Designing a minibinder against a methylated-DNA–protein-cysteine methyltransferase

The target was a methylated-DNA–protein-cysteine methyltransferase from Thermotogota, a member of a family that repairs alkylated DNA. Its site combined helical residues, including Phe65, Tyr84, Arg89, Pro95 and Arg96, with loops around Asn92 to Ser94 and Val117 to Gly124.

Target sequence: MDCGFVSTKIGFVSVYVERGAVTRIEFAKKCEGKVSSEILKQLEQYFEGKRKTLDFPVRFSGTEFQKKVWNELRKIPYGKTVSYGELARKLNTSPRAIGQALKANPLPVYFPCHRVVAKGSIGGFSGGLEWKKMLLELERCNL

Starting binder sequence: GLSEEDLQMEMLKYLEQNNPDLAEAYWDMADEYEEQYYNSSDPEEREEFDEEFEDKLEDFYEEYEELLQ

The binder had 69 residues in three helices. The first lay against the target's Phe65, Asn92 and Thr93, the second reached from Arg89 and Pro95 to the loop around Ala118, and the third met Ser94 and Arg96. Each candidate made a few swaps in the running best and was compared with it. All structures were predicted, and every change in binding reflects a computed rating of the interface rather than a measurement.

The first candidate, Glu5Val + Asp50Ser + Phe53Tyr, underperformed the starting design by a wide margin in silico. The binder's Glu5 had rested on the target's Phe65, Asp50 had formed a salt bridge with the target's Arg96, and Phe53 had lain against Ser94 and Arg96. The variant could not be placed reliably. Losing the charge pair or adding a hydroxyl to a packed ring could each have contributed.

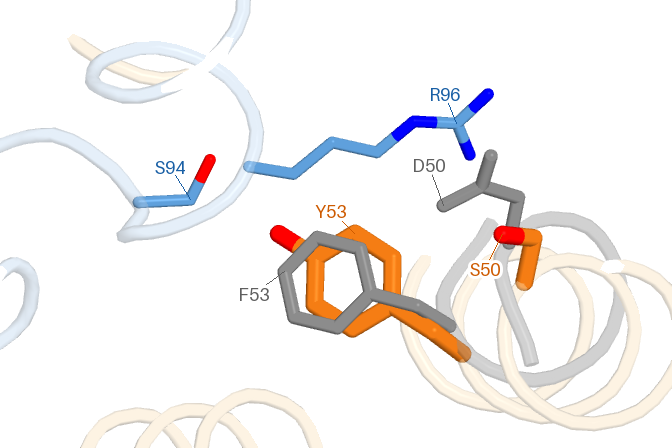
Phe53Tyr and Asp50Ser beside the target's Ser94 and Arg96, with old side chains gray, new ones orange and target residues blue. These views use one predicted model apiece and draw its polar contacts as dashes; the description keeps to bonds found in a majority of the models.

Gln8Leu + Tyr33Trp + Tyr61Phe was superior by the score and became the running best. Where glutamine had touched only the target's Thr93, Leu8 reached Ser94 as well. Trp33 kept the tyrosine's contacts with the target's Pro95 and Arg96, while position 61 made no lasting contact either way. The binder's Asp50 stopped packing against Arg96. Better nonpolar coverage was a plausible reason for the gain, though no swap was isolated.

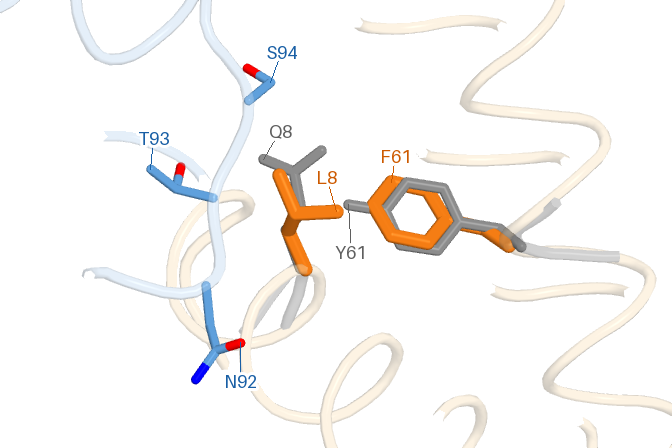
Gln8Leu and Tyr61Phe, with the target's Asn92, Thr93 and Ser94.

With Leu8Gln + Glu54Gln, the design fell far below the running best by the score, and its placement became uncertain. One swap removed the leucine from the target's Thr93 and Ser94. The other neutralized a glutamate that had packed against the target's Arg96 and paired with its charge. Either loss might have mattered.

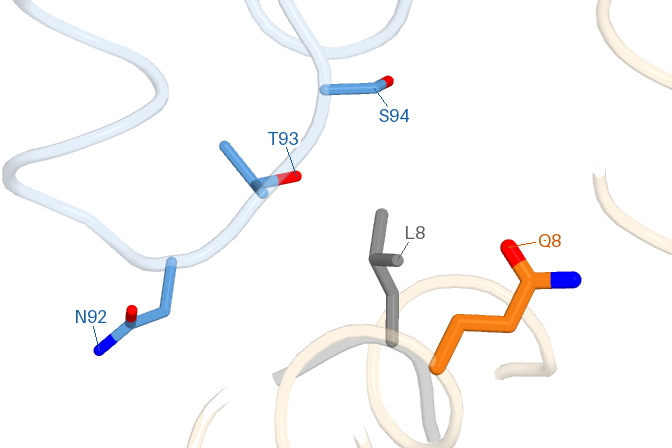
Leu8Gln laid onto the earlier design's pose, near the target's Asn92, Thr93 and Ser94.

Asn39Gly + Glu54Lys outperformed the running best in silico and was carried forward. Asn39 had only grazed the target's Lys119 to Ser121, and glycine made no steady contact. Lys54 gave up the salt bridge to the target's Arg96, while the binder's Asp50 resumed packing against that arginine. These contacts did not readily explain the gain, but they showed that the second salt bridge to Arg96 was dispensable here.

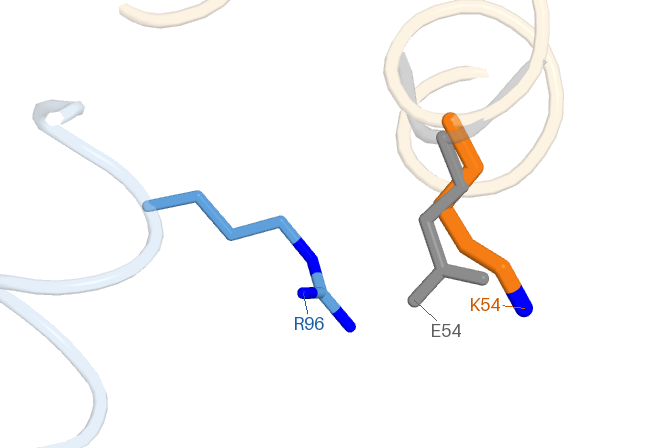
Glu54Lys beside the target's Arg96.

Tyr26Phe + Glu34Asp + Asp50Glu proved far inferior by the score and yielded no dependable pose. Phenylalanine lacked the hydroxyl that had bonded to the backbone of the target's Thr93. Glu34 had packed against the target's Tyr84, Pro95 and Ala118 and hydrogen-bonded to the backbone of Gly85 and Lys119, a reach that the shorter aspartate may have lacked. Glu50 lengthened the acid facing the target's Arg96. Swaps that preserve charge can still upset geometry.

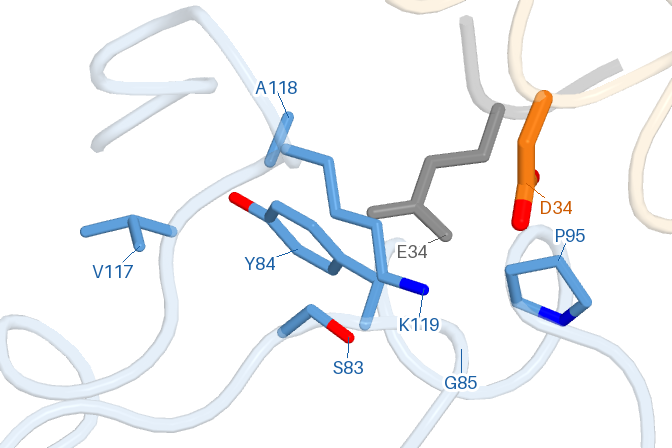
Glu34Asp laid onto the earlier design's pose, among target residues including Tyr84, Gly85, Pro95, Ala118 and Lys119.

Leu12Val + Glu16Pro came out superior by the score and took over as the running best. The smaller Val12 kept contact with the target's Asn92 but let go of Thr93, and Pro16 lost the glutamate's faint touch on Asn92. The binder's Lys13, whose packing on Asn92 had lapsed, regained it. The first helix may have settled differently against this loop.

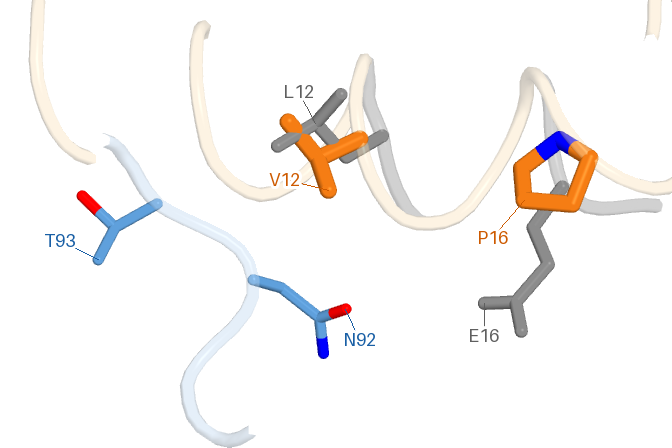
Leu12Val and Glu16Pro, with the target's Asn92 and Thr93.

Ala25Glu + Tyr26Phe + Glu66Ala performed about level with the running best in silico and was not kept. Binder positions 25 and 66 stayed clear of the target. Phe26 traded the hydrogen bond to the target's Thr93 backbone for packing on Ser94, which suggested that the ring could serve without its hydroxyl.

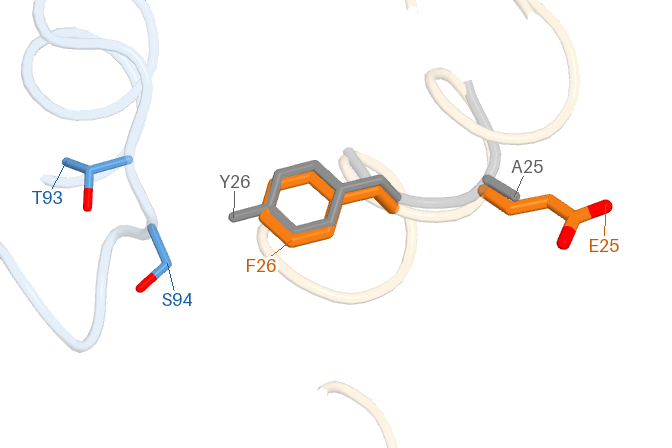
Tyr26Phe and Ala25Glu, with the target's Thr93 and Ser94.

Glu5Asp + Phe53Glu underperformed heavily in silico, leaving no trustworthy pose. The first swap shortened the side chain that had rested on the target's Phe65. The second removed the ring from the target's Ser94 and Arg96. Glutamate might seem a natural partner for arginine, but it cannot offer the broad, flat surface of phenylalanine.

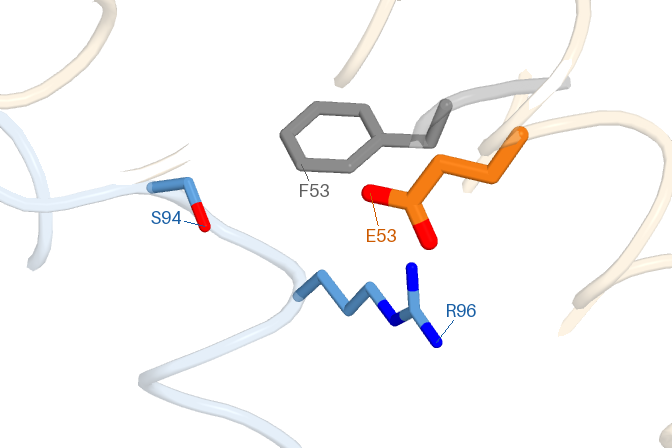
Phe53Glu beside the target's Ser94 and Arg96.

Leu7Arg + Ala25Glu + Lys54Asp was also far inferior by the score. Binder positions 7 and 25 had no persistent target contact before or after. Lys54 had by now come to lie near the like charge of the target's Arg96, and aspartate replaced that arrangement with a salt bridge. The binder also gained packing from Met9 to the target's Phe65 and a backbone hydrogen bond between Asp50 and Arg96. These seemingly favorable contacts left the decline unexplained.

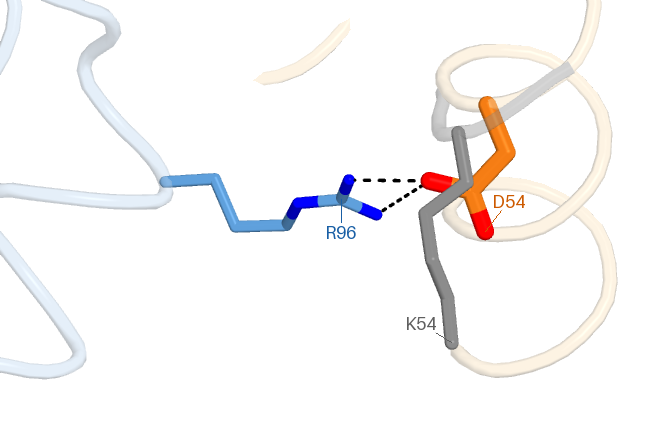
Lys54Asp beside the target's Arg96.

For Val12Ala + Lys13Leu, the result was a steep underperformance in silico and no settled binding position. Both original side chains had packed against the target's Asn92. Alanine offered less surface, and leucine put a branched, nonpolar group beside a polar amide, so the pair may have loosened the hold on this loop.

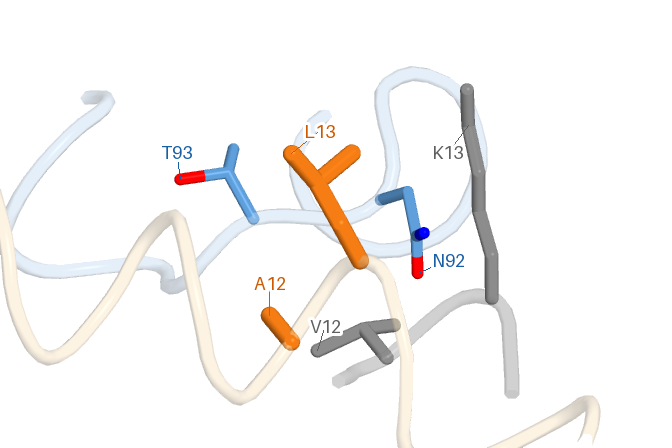
Val12Ala and Lys13Leu, with the target's Asn92 and Thr93.

Met9Phe + Ala30Thr trailed the running best badly by the score. Met9 had only brushed the target's Lys68, Leu91 and Asn92, whereas Phe9 packed on Asn92 and Thr93, and the binder's Lys13 lost its contact with Asn92. Thr30 still met the target's Pro95, as alanine had. The extra bulk may have crowded the interface, and threonine is also less suited to a helix.

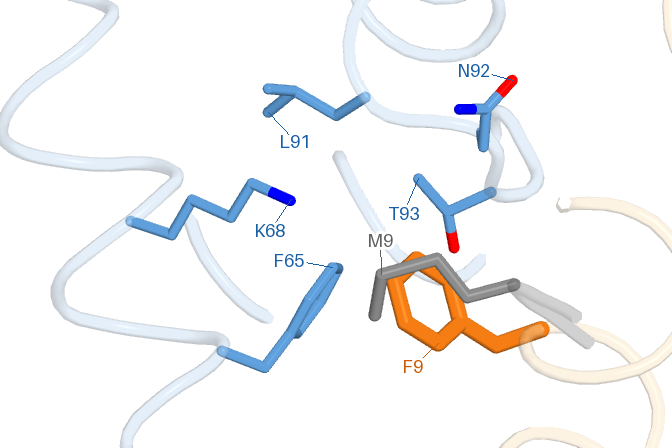
Met9Phe with the target's Phe65, Lys68, Leu91, Asn92 and Thr93.

Asp6Glu + Tyr26Phe + Phe53Glu underperformed sharply in silico and could not be positioned with confidence. The binder's Asp6 had made no regular target contact, and losing Tyr26's bond to the target's Thr93 had been tolerated once. That left the removal of the ring from the target's Ser94 and Arg96 as the likeliest cause.

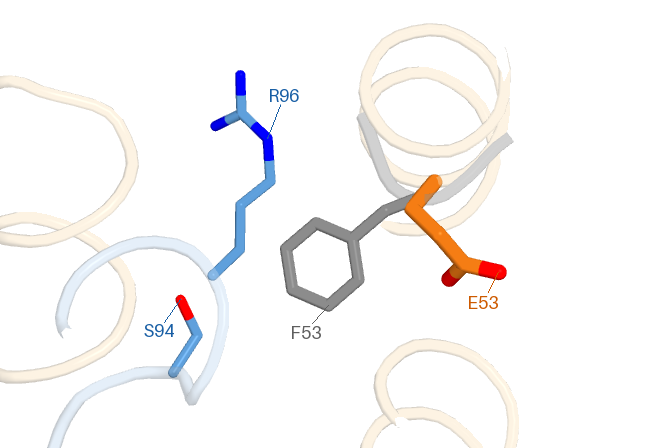
Phe53Glu laid onto the earlier design's pose, beside the target's Ser94 and Arg96.

Glu5Asp + Tyr26Phe + Phe53Glu was likewise much inferior by the score, with no reliable pose. It altered the binder's contacts with the target's Phe65, Thr93, Ser94 and Arg96 at once. Every candidate carrying Glu53 had fared poorly whatever accompanied it, which strengthened the inference that the phenylalanine mattered.

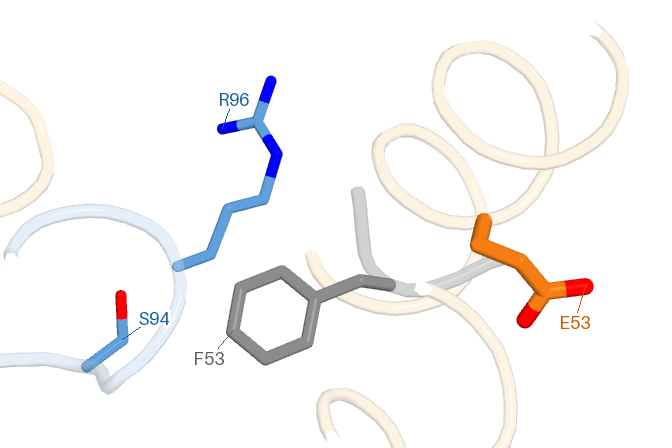
The target's Ser94 and Arg96, with Phe53Glu laid onto the earlier design's pose.

Trp27Ser + Phe53Tyr + Lys54Gly greatly underperformed in silico, and its pose was again uncertain. Serine could hardly cover the target's Ala88 and Arg89 as tryptophan had. Tyr53 added a polar group to the ring that had met the target's Ser94 and Arg96. Gly54 removed a like charge near Arg96 but may have made the third helix less stable.

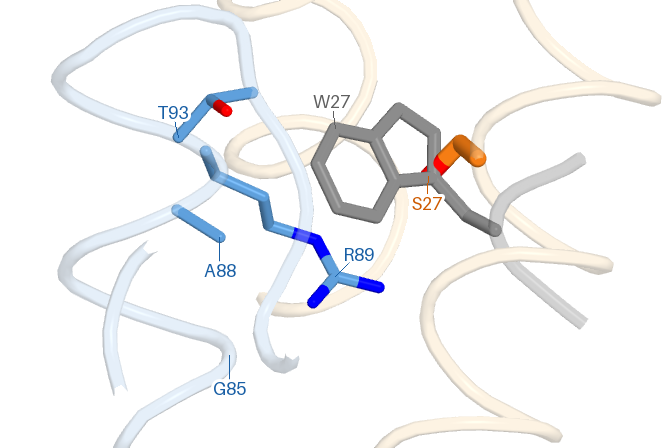
Trp27Ser laid onto the earlier design's pose, with the target's Gly85, Ala88, Arg89 and Thr93.

Asn19Ala + Phe60Ile left the design essentially unchanged by the score, so the running best stood. Neither binder position, one in a loop and one in the third helix, held a contact with the target before or after. The binder's Met9 gained packing on the target's Phe65 and Lys68 without evident benefit.

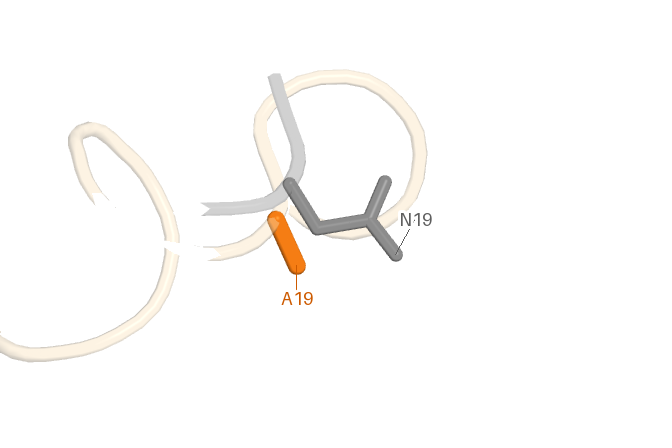
Asn19Ala, with no target residue close enough to be drawn.

Leu8Asp + Lys13His + Lys54Pro was inferior by a large margin in the score. Asp8 lost the leucine's contacts with the target's Thr93 and Ser94, and His13 only skimmed Asn92, where lysine had packed. Pro54 packed on the target's Arg96 in place of the like charge, but proline tends to distort a helix. The binder's Glu34 also lost its packing on the target's Ala118, so the harm may have been widely spread.

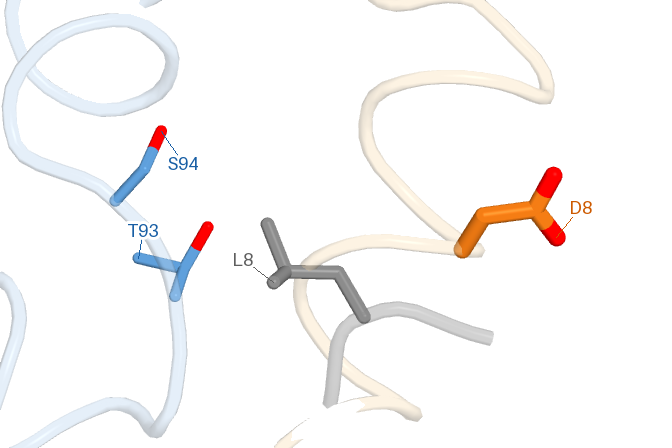
Leu8Asp beside the target's Thr93 and Ser94.

Met9Ala + Val12Leu + Trp33Tyr roughly matched the running best in silico and did not replace it. Ala9 kept only a faint touch on the target's Asn92. Leu12 reached Thr93 again as well as Asn92, while the binder's Lys13 lost its packing on Asn92. Tyr33 met the target's Pro95 and Arg96 as tryptophan had. Since two earlier swaps were reversed with little effect, neither Val12 nor Trp33 appeared essential.

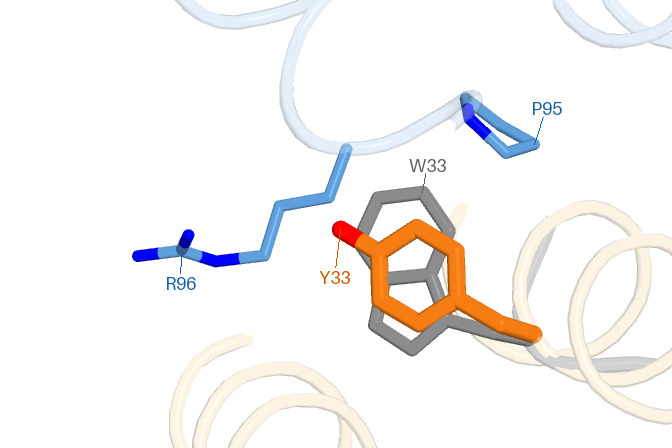
Trp33Tyr beside the target's Pro95 and Arg96.

The best design overall carried Gln8Leu + Leu12Val + Glu16Pro + Tyr33Trp + Asn39Gly + Glu54Lys + Tyr61Phe. It far outperformed the starting design in silico, and its interface was predicted with confidence.

Final binder sequence: GLSEEDLLMEMVKYLPQNNPDLAEAYWDMADEWEEQYYGSSDPEEREEFDEEFKDKLEDFFEEYEELLQ

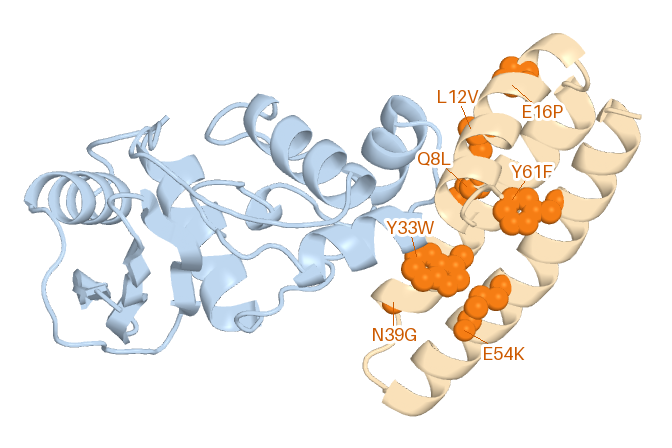
The whole final complex, with the target pale blue, the binder pale orange and side chains that differ from the start shown as orange spheres.

Because swaps always came in groups, the preferences at single positions remained inferences. Around the target's Ser94, Pro95 and Arg96, the predictions favored phenylalanine at binder position 53, tryptophan or tyrosine at 33, a small alanine at 30 and aspartate at 50 for the salt bridge. Along the target's Asn92 to Ser94 loop, they favored leucine at 8, valine or leucine at 12, lysine at 13 and tyrosine or phenylalanine at 26. The rest of the modelled interface relied on the binder's Trp27 and Asp31 at the target's Arg89, Glu34 reaching the backbone of Gly85 and Lys119, Tyr38 against Tyr84 and the Ala118 loop, and Glu5 on Phe65.

The predictions disfavored candidates that replaced Phe53, even with tyrosine, made position 8 polar, shortened Glu5, Trp27 or Glu34, or added bulk at 9 and 30. They gave no support for adding a second acid at position 54, where lysine was retained despite the nearby Arg96. Overall, they favored closely fitted nonpolar and aromatic side chains alongside a few well-placed acids.